# Mutations in a minibinder against a Haloferax SWIM domain protein

The starting design was a 63-residue minibinder, modelled with its four strands against a largely helical face of a zinc finger SWIM domain-containing protein from Haloferax.

Target sequence: MPPDRGEQIDAVLTDIDEEDLQTFVRDELSRDSGMLGRFLARFGTGPGKSHTEYNQDVNDLFEKHTDRYPVVVEAIDFSQFTDVGEHYHERGRYRQAAAVYRGLVAGIDDNIHLVDAAYDYYARVFREGLAEREGAKPPSSRSIEDASREGIQRPHESQTR

Starting design: GVYVWELPYEDDDDLNIVVYKGKVFLVEAPKSGDIKKMEVIEIKSATEEEKEAVKRIVQEYIN

The predicted pose of the binder on its target:
Amino acid sequence: MPPDRGEQIDAVLTDIDEEDLQTFVRDELSRDSGMLGRFLARFGTGPGKSHTEYNQDVNDLFEKHTDRYPVVVEAIDFSQFTDVGEHYHERGRYRQAAAVYRGLVAGIDDNIHLVDAAYDYYARVFREGLAEREGAKPPSSRSIEDASREGIQRPHESQTR
Amino acid sequence: GVYVWELPYEDDDDLNIVVYKGKVFLVEAPKSGDIKKMEVIEIKSATEEEKEAVKRIVQEYIN
Repeated sequence: MPPDRGEQIDAVLTDIDEEDLQTFVRDELSRDSGMLGRFLARFGTGPGKSHTEYNQDVNDLFEKHTDRYPVVVEAIDFSQFTDVGEHYHERGRYRQAAAVYRGLVAGIDDNIHLVDAAYDYYARVFREGLAEREGAKPPSSRSIEDASREGIQRPHESQTR
Repeated sequence: GVYVWELPYEDDDDLNIVVYKGKVFLVEAPKSGDIKKMEVIEIKSATEEEKEAVKRIVQEYIN
């Protein structure tokens, strides 16, 4: 039976020279800004980006998705932001996590006029992005359907499901 | 529907992402639920009616 993807990765990591690994990581991070953001959120010790800088990154992402037409026709992947926010949050770096979410929300607000199906679009974005982090260490957030009067779940009652 | 994600922010405050009537709002709220200390931030398009509604939603989640 061939080794699974994780076993294959572990075997390489066990034998690889540390300097070669660092060079590979440096090169990959240099060419992938999303991966760089995730890397810095997970391992970095610097101040991170401001909420204004994240806002601009979101605006740039909308520009890419409206390059040919002034309307978003395909779902935008915001995981490059929600992953960063979660990594900061997991490390207890709450100001840095808040900066990500402030920038994301403000950027969406700046560009909401470009989305045809506005009402549920961003609820799906946040639900999907946050739900991916419900594995071994679920967030303290909850989603409550039809809850404006009676079904609202109290935050201190949030539980792993 | 209505969705609320509560994120730790400070010892006494949380940052709340609220989806309400298809819009997304960001509410900074004390853990006490004191609505007078809540602030809807970063949302230029929010009306005063919407701001009050989302603050009450967050208060209900806290209480």

All structures and outcomes were computed, and none was measured in the laboratory.

Binder residues W5, L7, L15, I17, V24 and L26 covered a hydrophobic patch formed by target A98, Y101, V105, Y122, F126 and L130. At its rim, binder E10 and E42 formed salt bridges with target R95 and R102, respectively. Each trial mutated the running best and was compared with it.

## Trial 1: I43P

With I43P, the binder was predicted to grip the target better. Isoleucine in this loop had touched target V105 and D109; proline kept only D109, but the binder shifted, bringing its L7, K23 and E42 against target H89, Y122 and V105, respectively. A stiffer loop may have favored this seating. I43P was carried forward.

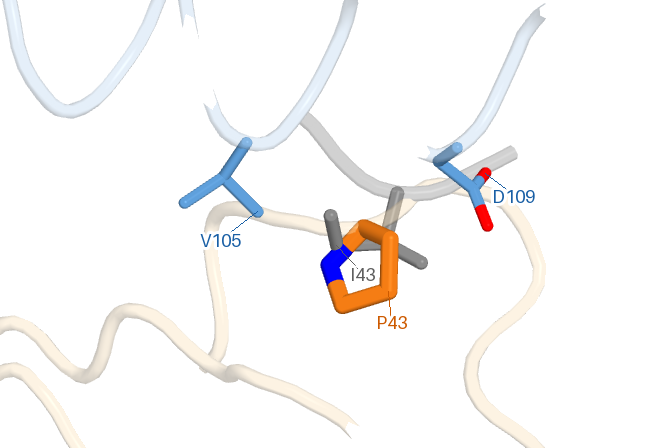
I43P beside target V105 and D109, with the old side chain gray, the new one orange and target residues blue. Here and below, any dashes link polar atoms that lie close in one sampled model; the text counts only contacts that most of the models share.

## Trial 2: L15F

Applied to the running best, L15F was computed to be roughly binding-neutral. Both side chains rested on target A98 from strand 2, so the larger ring found no new partner. The mutation was not kept.

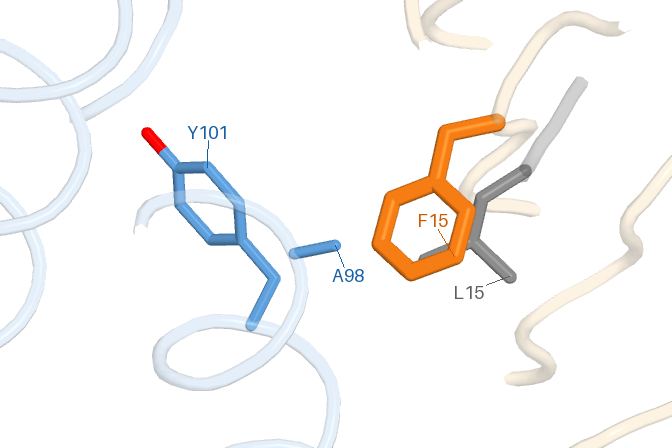
L15F near target A98 and Y101.

## Trial 3: Y9W and K44R

Carrying Y9W and K44R, the binder was impaired in predicted binding. Tryptophan added target R95 to the A98 contact of tyrosine, while arginine lost the lysine's faint contact with target D109. Neither loop mutation could be singled out, and both were dropped.

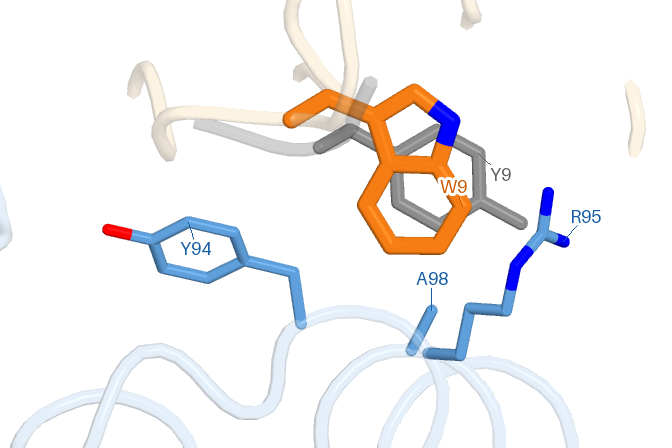
Y9W near target Y94, R95 and A98, with the old binder laid onto the new pose.

## Trial 4: L26G and E42R

With L26G and E42R, the modelled grip was far worse. These residues of strands 3 and 4 had both lain against target R102 and V105, and the variant could not be placed reliably. Glycine removed a hydrophobic side chain and arginine reversed the charge that had paired with R102, so either could have been costly. Neither was retained.

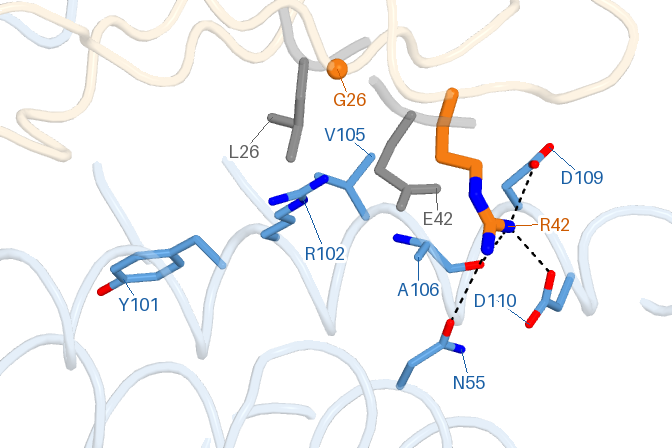
L26G and E42R with target R102, V105 and nearby residues.

## Trial 5: Y20F and K23Y

Applied together, Y20F and K23Y left predicted binding about the same. Position 20 in strand 2, previously without a stable partner, now grazed target I152, while position 23 in strand 3 lost target Y122. Both contacts seemed peripheral, and the running best stood.

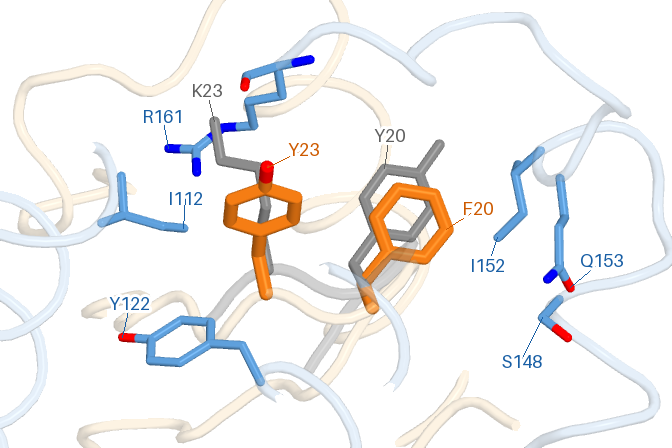
Y20F and K23Y with target residues including Y122 and I152.

## Trial 6: I57A

Carrying I57A, the binder was essentially unchanged in computed binding. This helix position had made no lasting target contact, and alanine only brushed target P139, suggesting that little depended on it. The mutation was set aside.

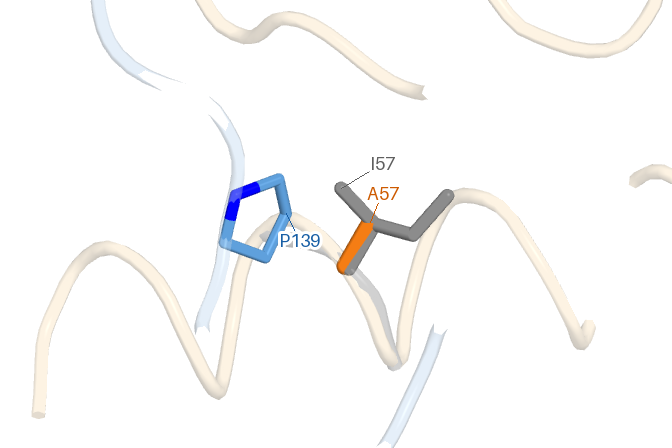
I57A near target P139, with the old binder laid onto the new pose.

## Trial 7: P43N and Y61F

With P43N and Y61F, the binder was expected to grip far worse. Binder P43 had rested on target D109, whereas Y61 in the helix had no regular partner. Losing the proline's rigidity was a plausible cause, but no dependable pose emerged and the mutations were not separated. Both were discarded.

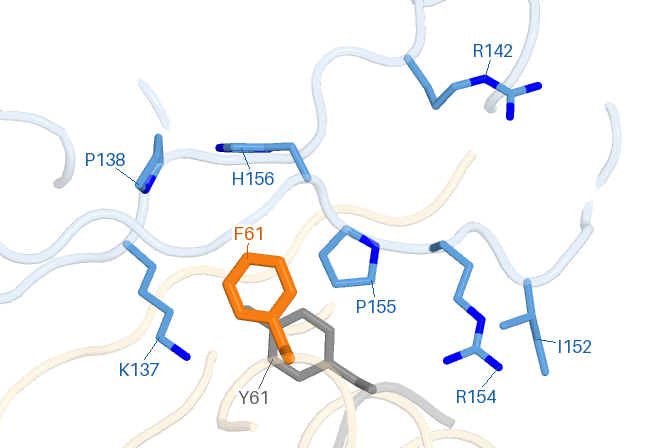
Y61F with target residues including P138 and R142.

## Trial 8: V2W and V24Y

Applied to the running best, V2W and V24Y disfavored predicted binding. Loop position 2 traded a light touch on target I144 for contacts with I152, Q153 and R154. In strand 3, tyrosine hydrogen-bonded to the backbone of target Y122 but lost V105, perhaps being too bulky for the valine's place. The pair was rejected.

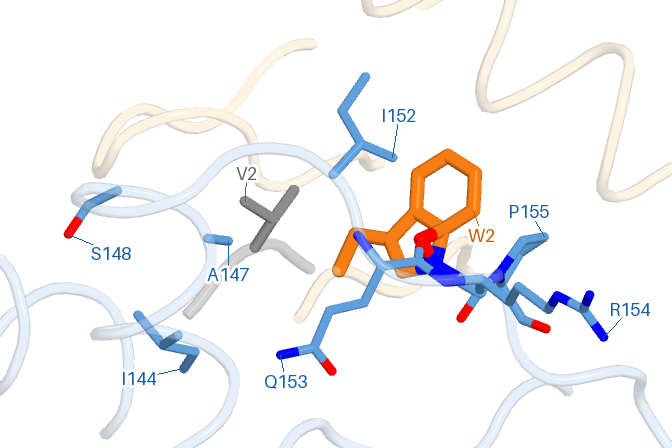
V2W with target residues including I144, I152, Q153 and R154.

## Trial 9: V24L and P43K

Carrying V24L and P43K, the binder was greatly impaired in modelled binding. Leucine added target I108 and lysine formed a salt bridge with target D109, but binder K23 and E42 slipped off target Y122 and V105. The contacts did not readily explain so large a decline; extra bulk or the lost proline may have contributed. Neither mutation was kept.

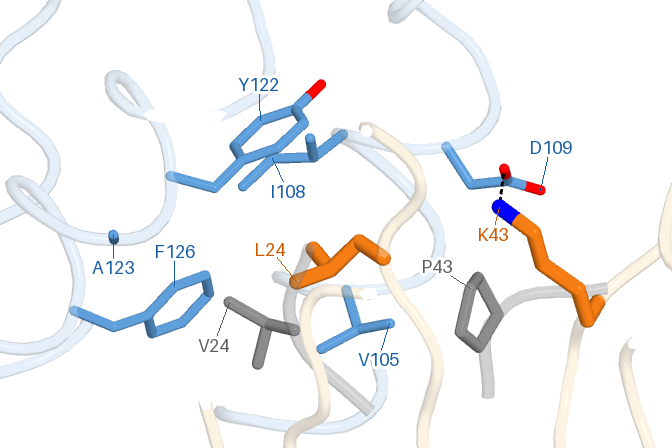
V24L and P43K near target V105, I108, D109, Y122 and F126.

## Trial 10: I41S

With I41S, the predicted grip was worse. Isoleucine in strand 4 had only skimmed target R102, and serine made no stable contact. That loss seemed too small to explain the result, so the β-branched side chain may also have supported the strand. Isoleucine stayed.

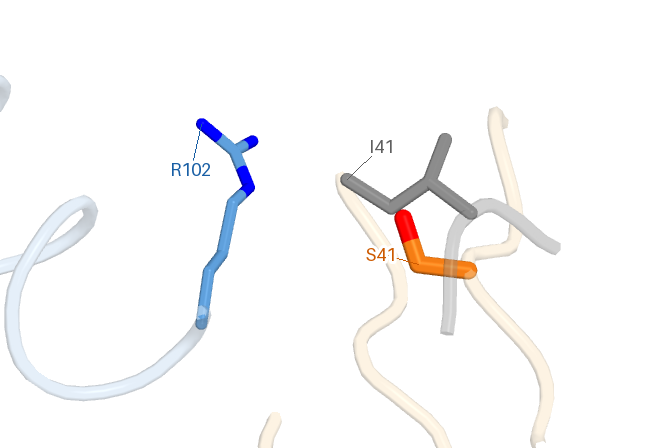
I41S near target R102.

## Trial 11: V19E

Applied to the running best, V19E was predicted to favor binding. Glutamate in strand 2 kept the valine's contact with target A123 and added a salt bridge to target R127. That pairing apparently outweighed both the nearby like charge of target D120 and the lost contact between binder V24 and target V105. V19E was carried forward.

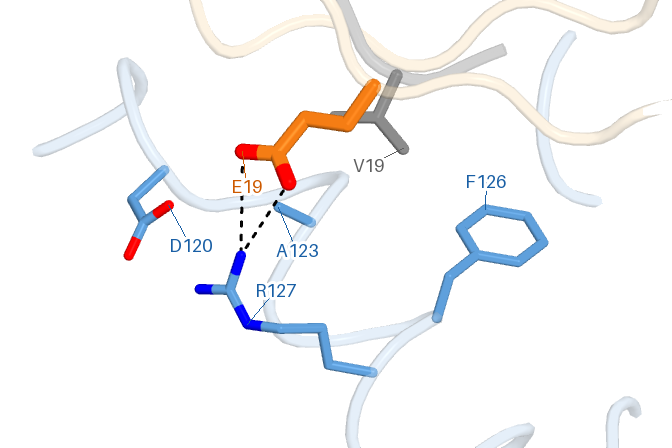
V19E near target D120, A123, F126 and R127.

## Trial 12: Y3R and P8K

Carrying Y3R and P8K, the binder was improved in computed binding. Arginine in strand 1 stayed against target R127 despite their like charges and reached S143. Lysine in the following loop kept target Y94 and added a backbone hydrogen bond to H89, possibly through the amide hydrogen that proline lacks. Binder V2 also gained a backbone hydrogen bond with target I144, and binder W5 and Y61 met target F126 and R142. Neither mutation could be credited alone, and both were carried forward.

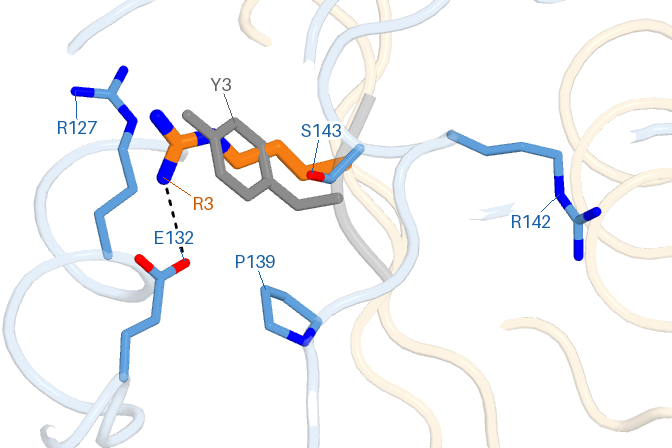
Y3R with target residues including R127 and S143.

## Trial 13: E60L and I62Q

With E60L and I62Q, the binder was modelled to grip worse. Helix position 60 exchanged a marginal contact with target R149 for a backbone hydrogen bond to R142, while position 62 remained unengaged. Binder R3 lost target S143, and binder K8 lost its bond to target H89, which may have outweighed the gain. Both mutations were dropped.

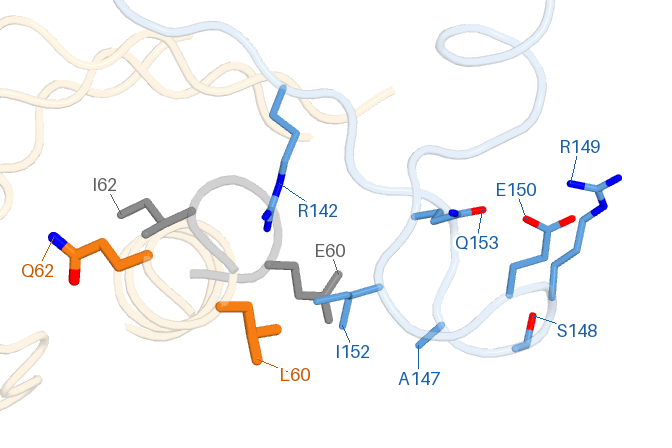
E60L and I62Q with target residues including R142 and R149.

## Trial 14: Y61F and N63Q

Applied together, Y61F and N63Q were about binding-neutral in the prediction. Phenylalanine loosened the tyrosine's contact with target R142, and the terminal residue had no stable partner in either form. This pointed toward P43N as the cause in trial 7, although the background differed. The running best stood.

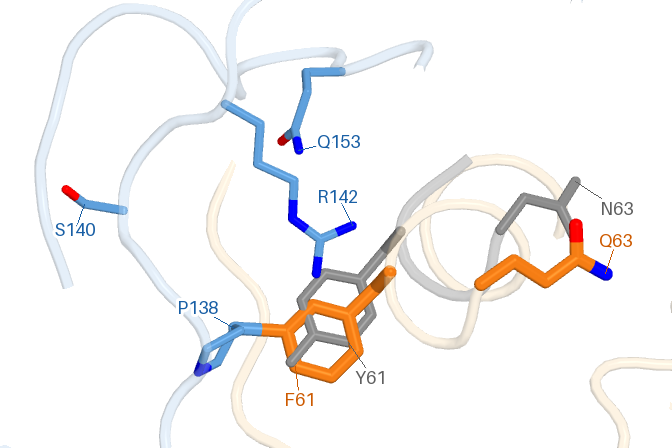
Y61F and N63Q near target P138, S140, R142 and Q153.

## Trial 15: E19D and E60Q

Carrying E19D and E60Q, the binder was about unchanged in expected binding. Aspartate preserved the contact with target A123 and the salt bridge to R127, suggesting that either acid could serve. Glutamine gained a backbone hydrogen bond to target R142, while binder V2 lost its bond with target I144. Neither mutation was adopted.

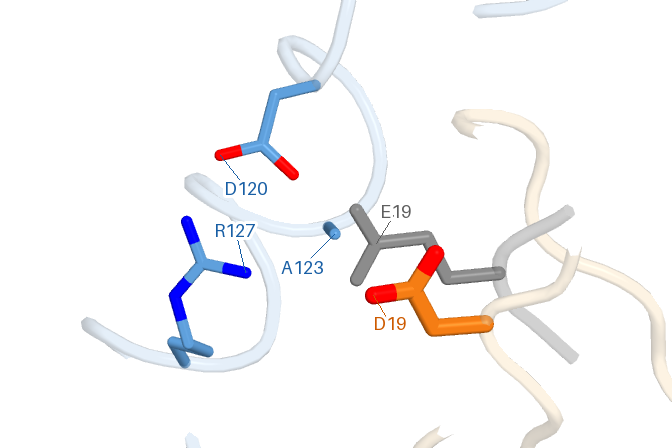
E19D near target D120, A123 and R127.

## Trial 16: V24A and E42D

With V24A and E42D, the computed grip was far worse. Binder V24 had nestled against target Y122 and F126, and binder E42 had paired with target R102. The shorter side chains may have failed to reach these partners, but the variant's placement was too uncertain to tell. Both were discarded.

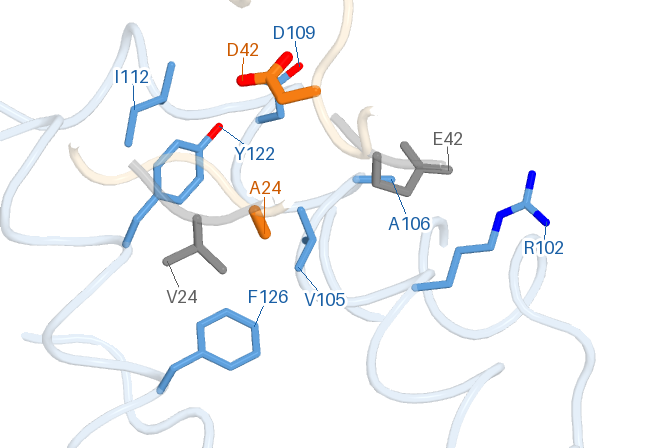
V24A and E42D near target R102, V105, Y122 and F126, with the variant laid onto the earlier design's pose.

## Trial 17: Y9L

Applied to the running best, Y9L disfavored modelled binding. Tyrosine had lain against target R95 and A98, whereas leucine only grazed Y94 and A98. Binder R3 and Y61 lost contacts, and the bond from binder K8 to target H89 disappeared, suggesting that the ring had helped seat this loop. Tyrosine stayed.

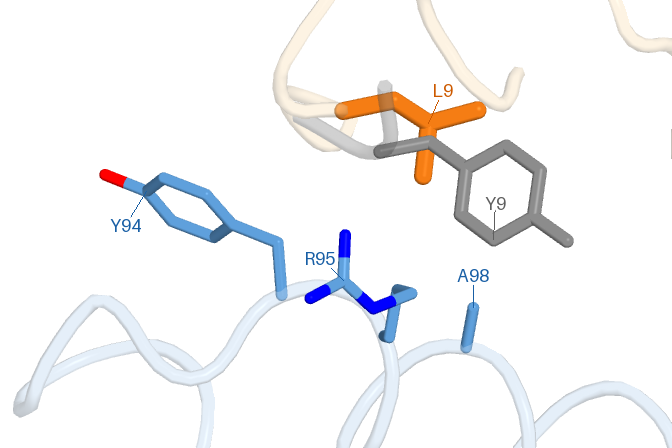
Y9L near target Y94, R95 and A98.

## The design with Y3R, P8K, V19E and I43P

The overall best design came from trial 12. Its predicted binding was far better than that of the start, and its interface was modelled with confidence.

Final design: GVRVWELKYEDDDDLNIVEYKGKVFLVEAPKSGDIKKMEVIEPKSATEEEKEAVKRIVQEYIN

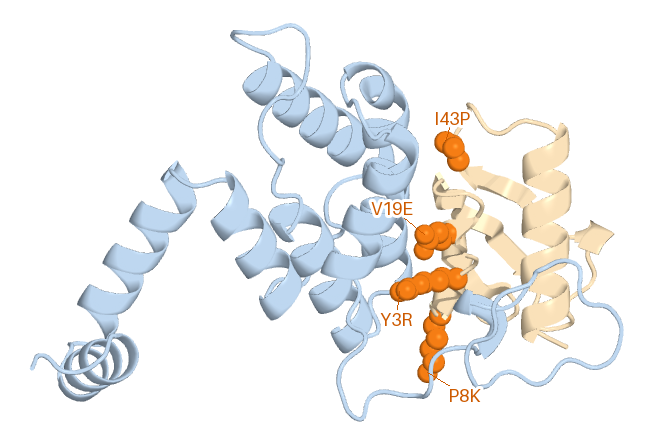
The final complex, with the target pale blue, the binder pale orange and the side chains that differ from the start as orange spheres.

The predictions favored a hydrophobic sheet face, with binder W5, L7, L15, I17, V24 and L26 covering the target patch around Y101, V105 and F126. Acids at binder positions 10, 19 and 42 bordered it, pairing with target R95, R127 and R102, respectively. Of these acids, only position 19 was tested alone, and aspartate appeared to be tolerated there. In the binder's loops, the predictions favored proline at 43 and tyrosine over leucine at 9; they also favored isoleucine over serine at 41, and R3 together with K8.

The predictions argued against replacing binder P43, resizing V24, reducing L26 to glycine, or shortening or reversing the charge of E42, although each warning came from paired mutations. Added contacts alone, even a salt bridge, did not ensure better predicted binding.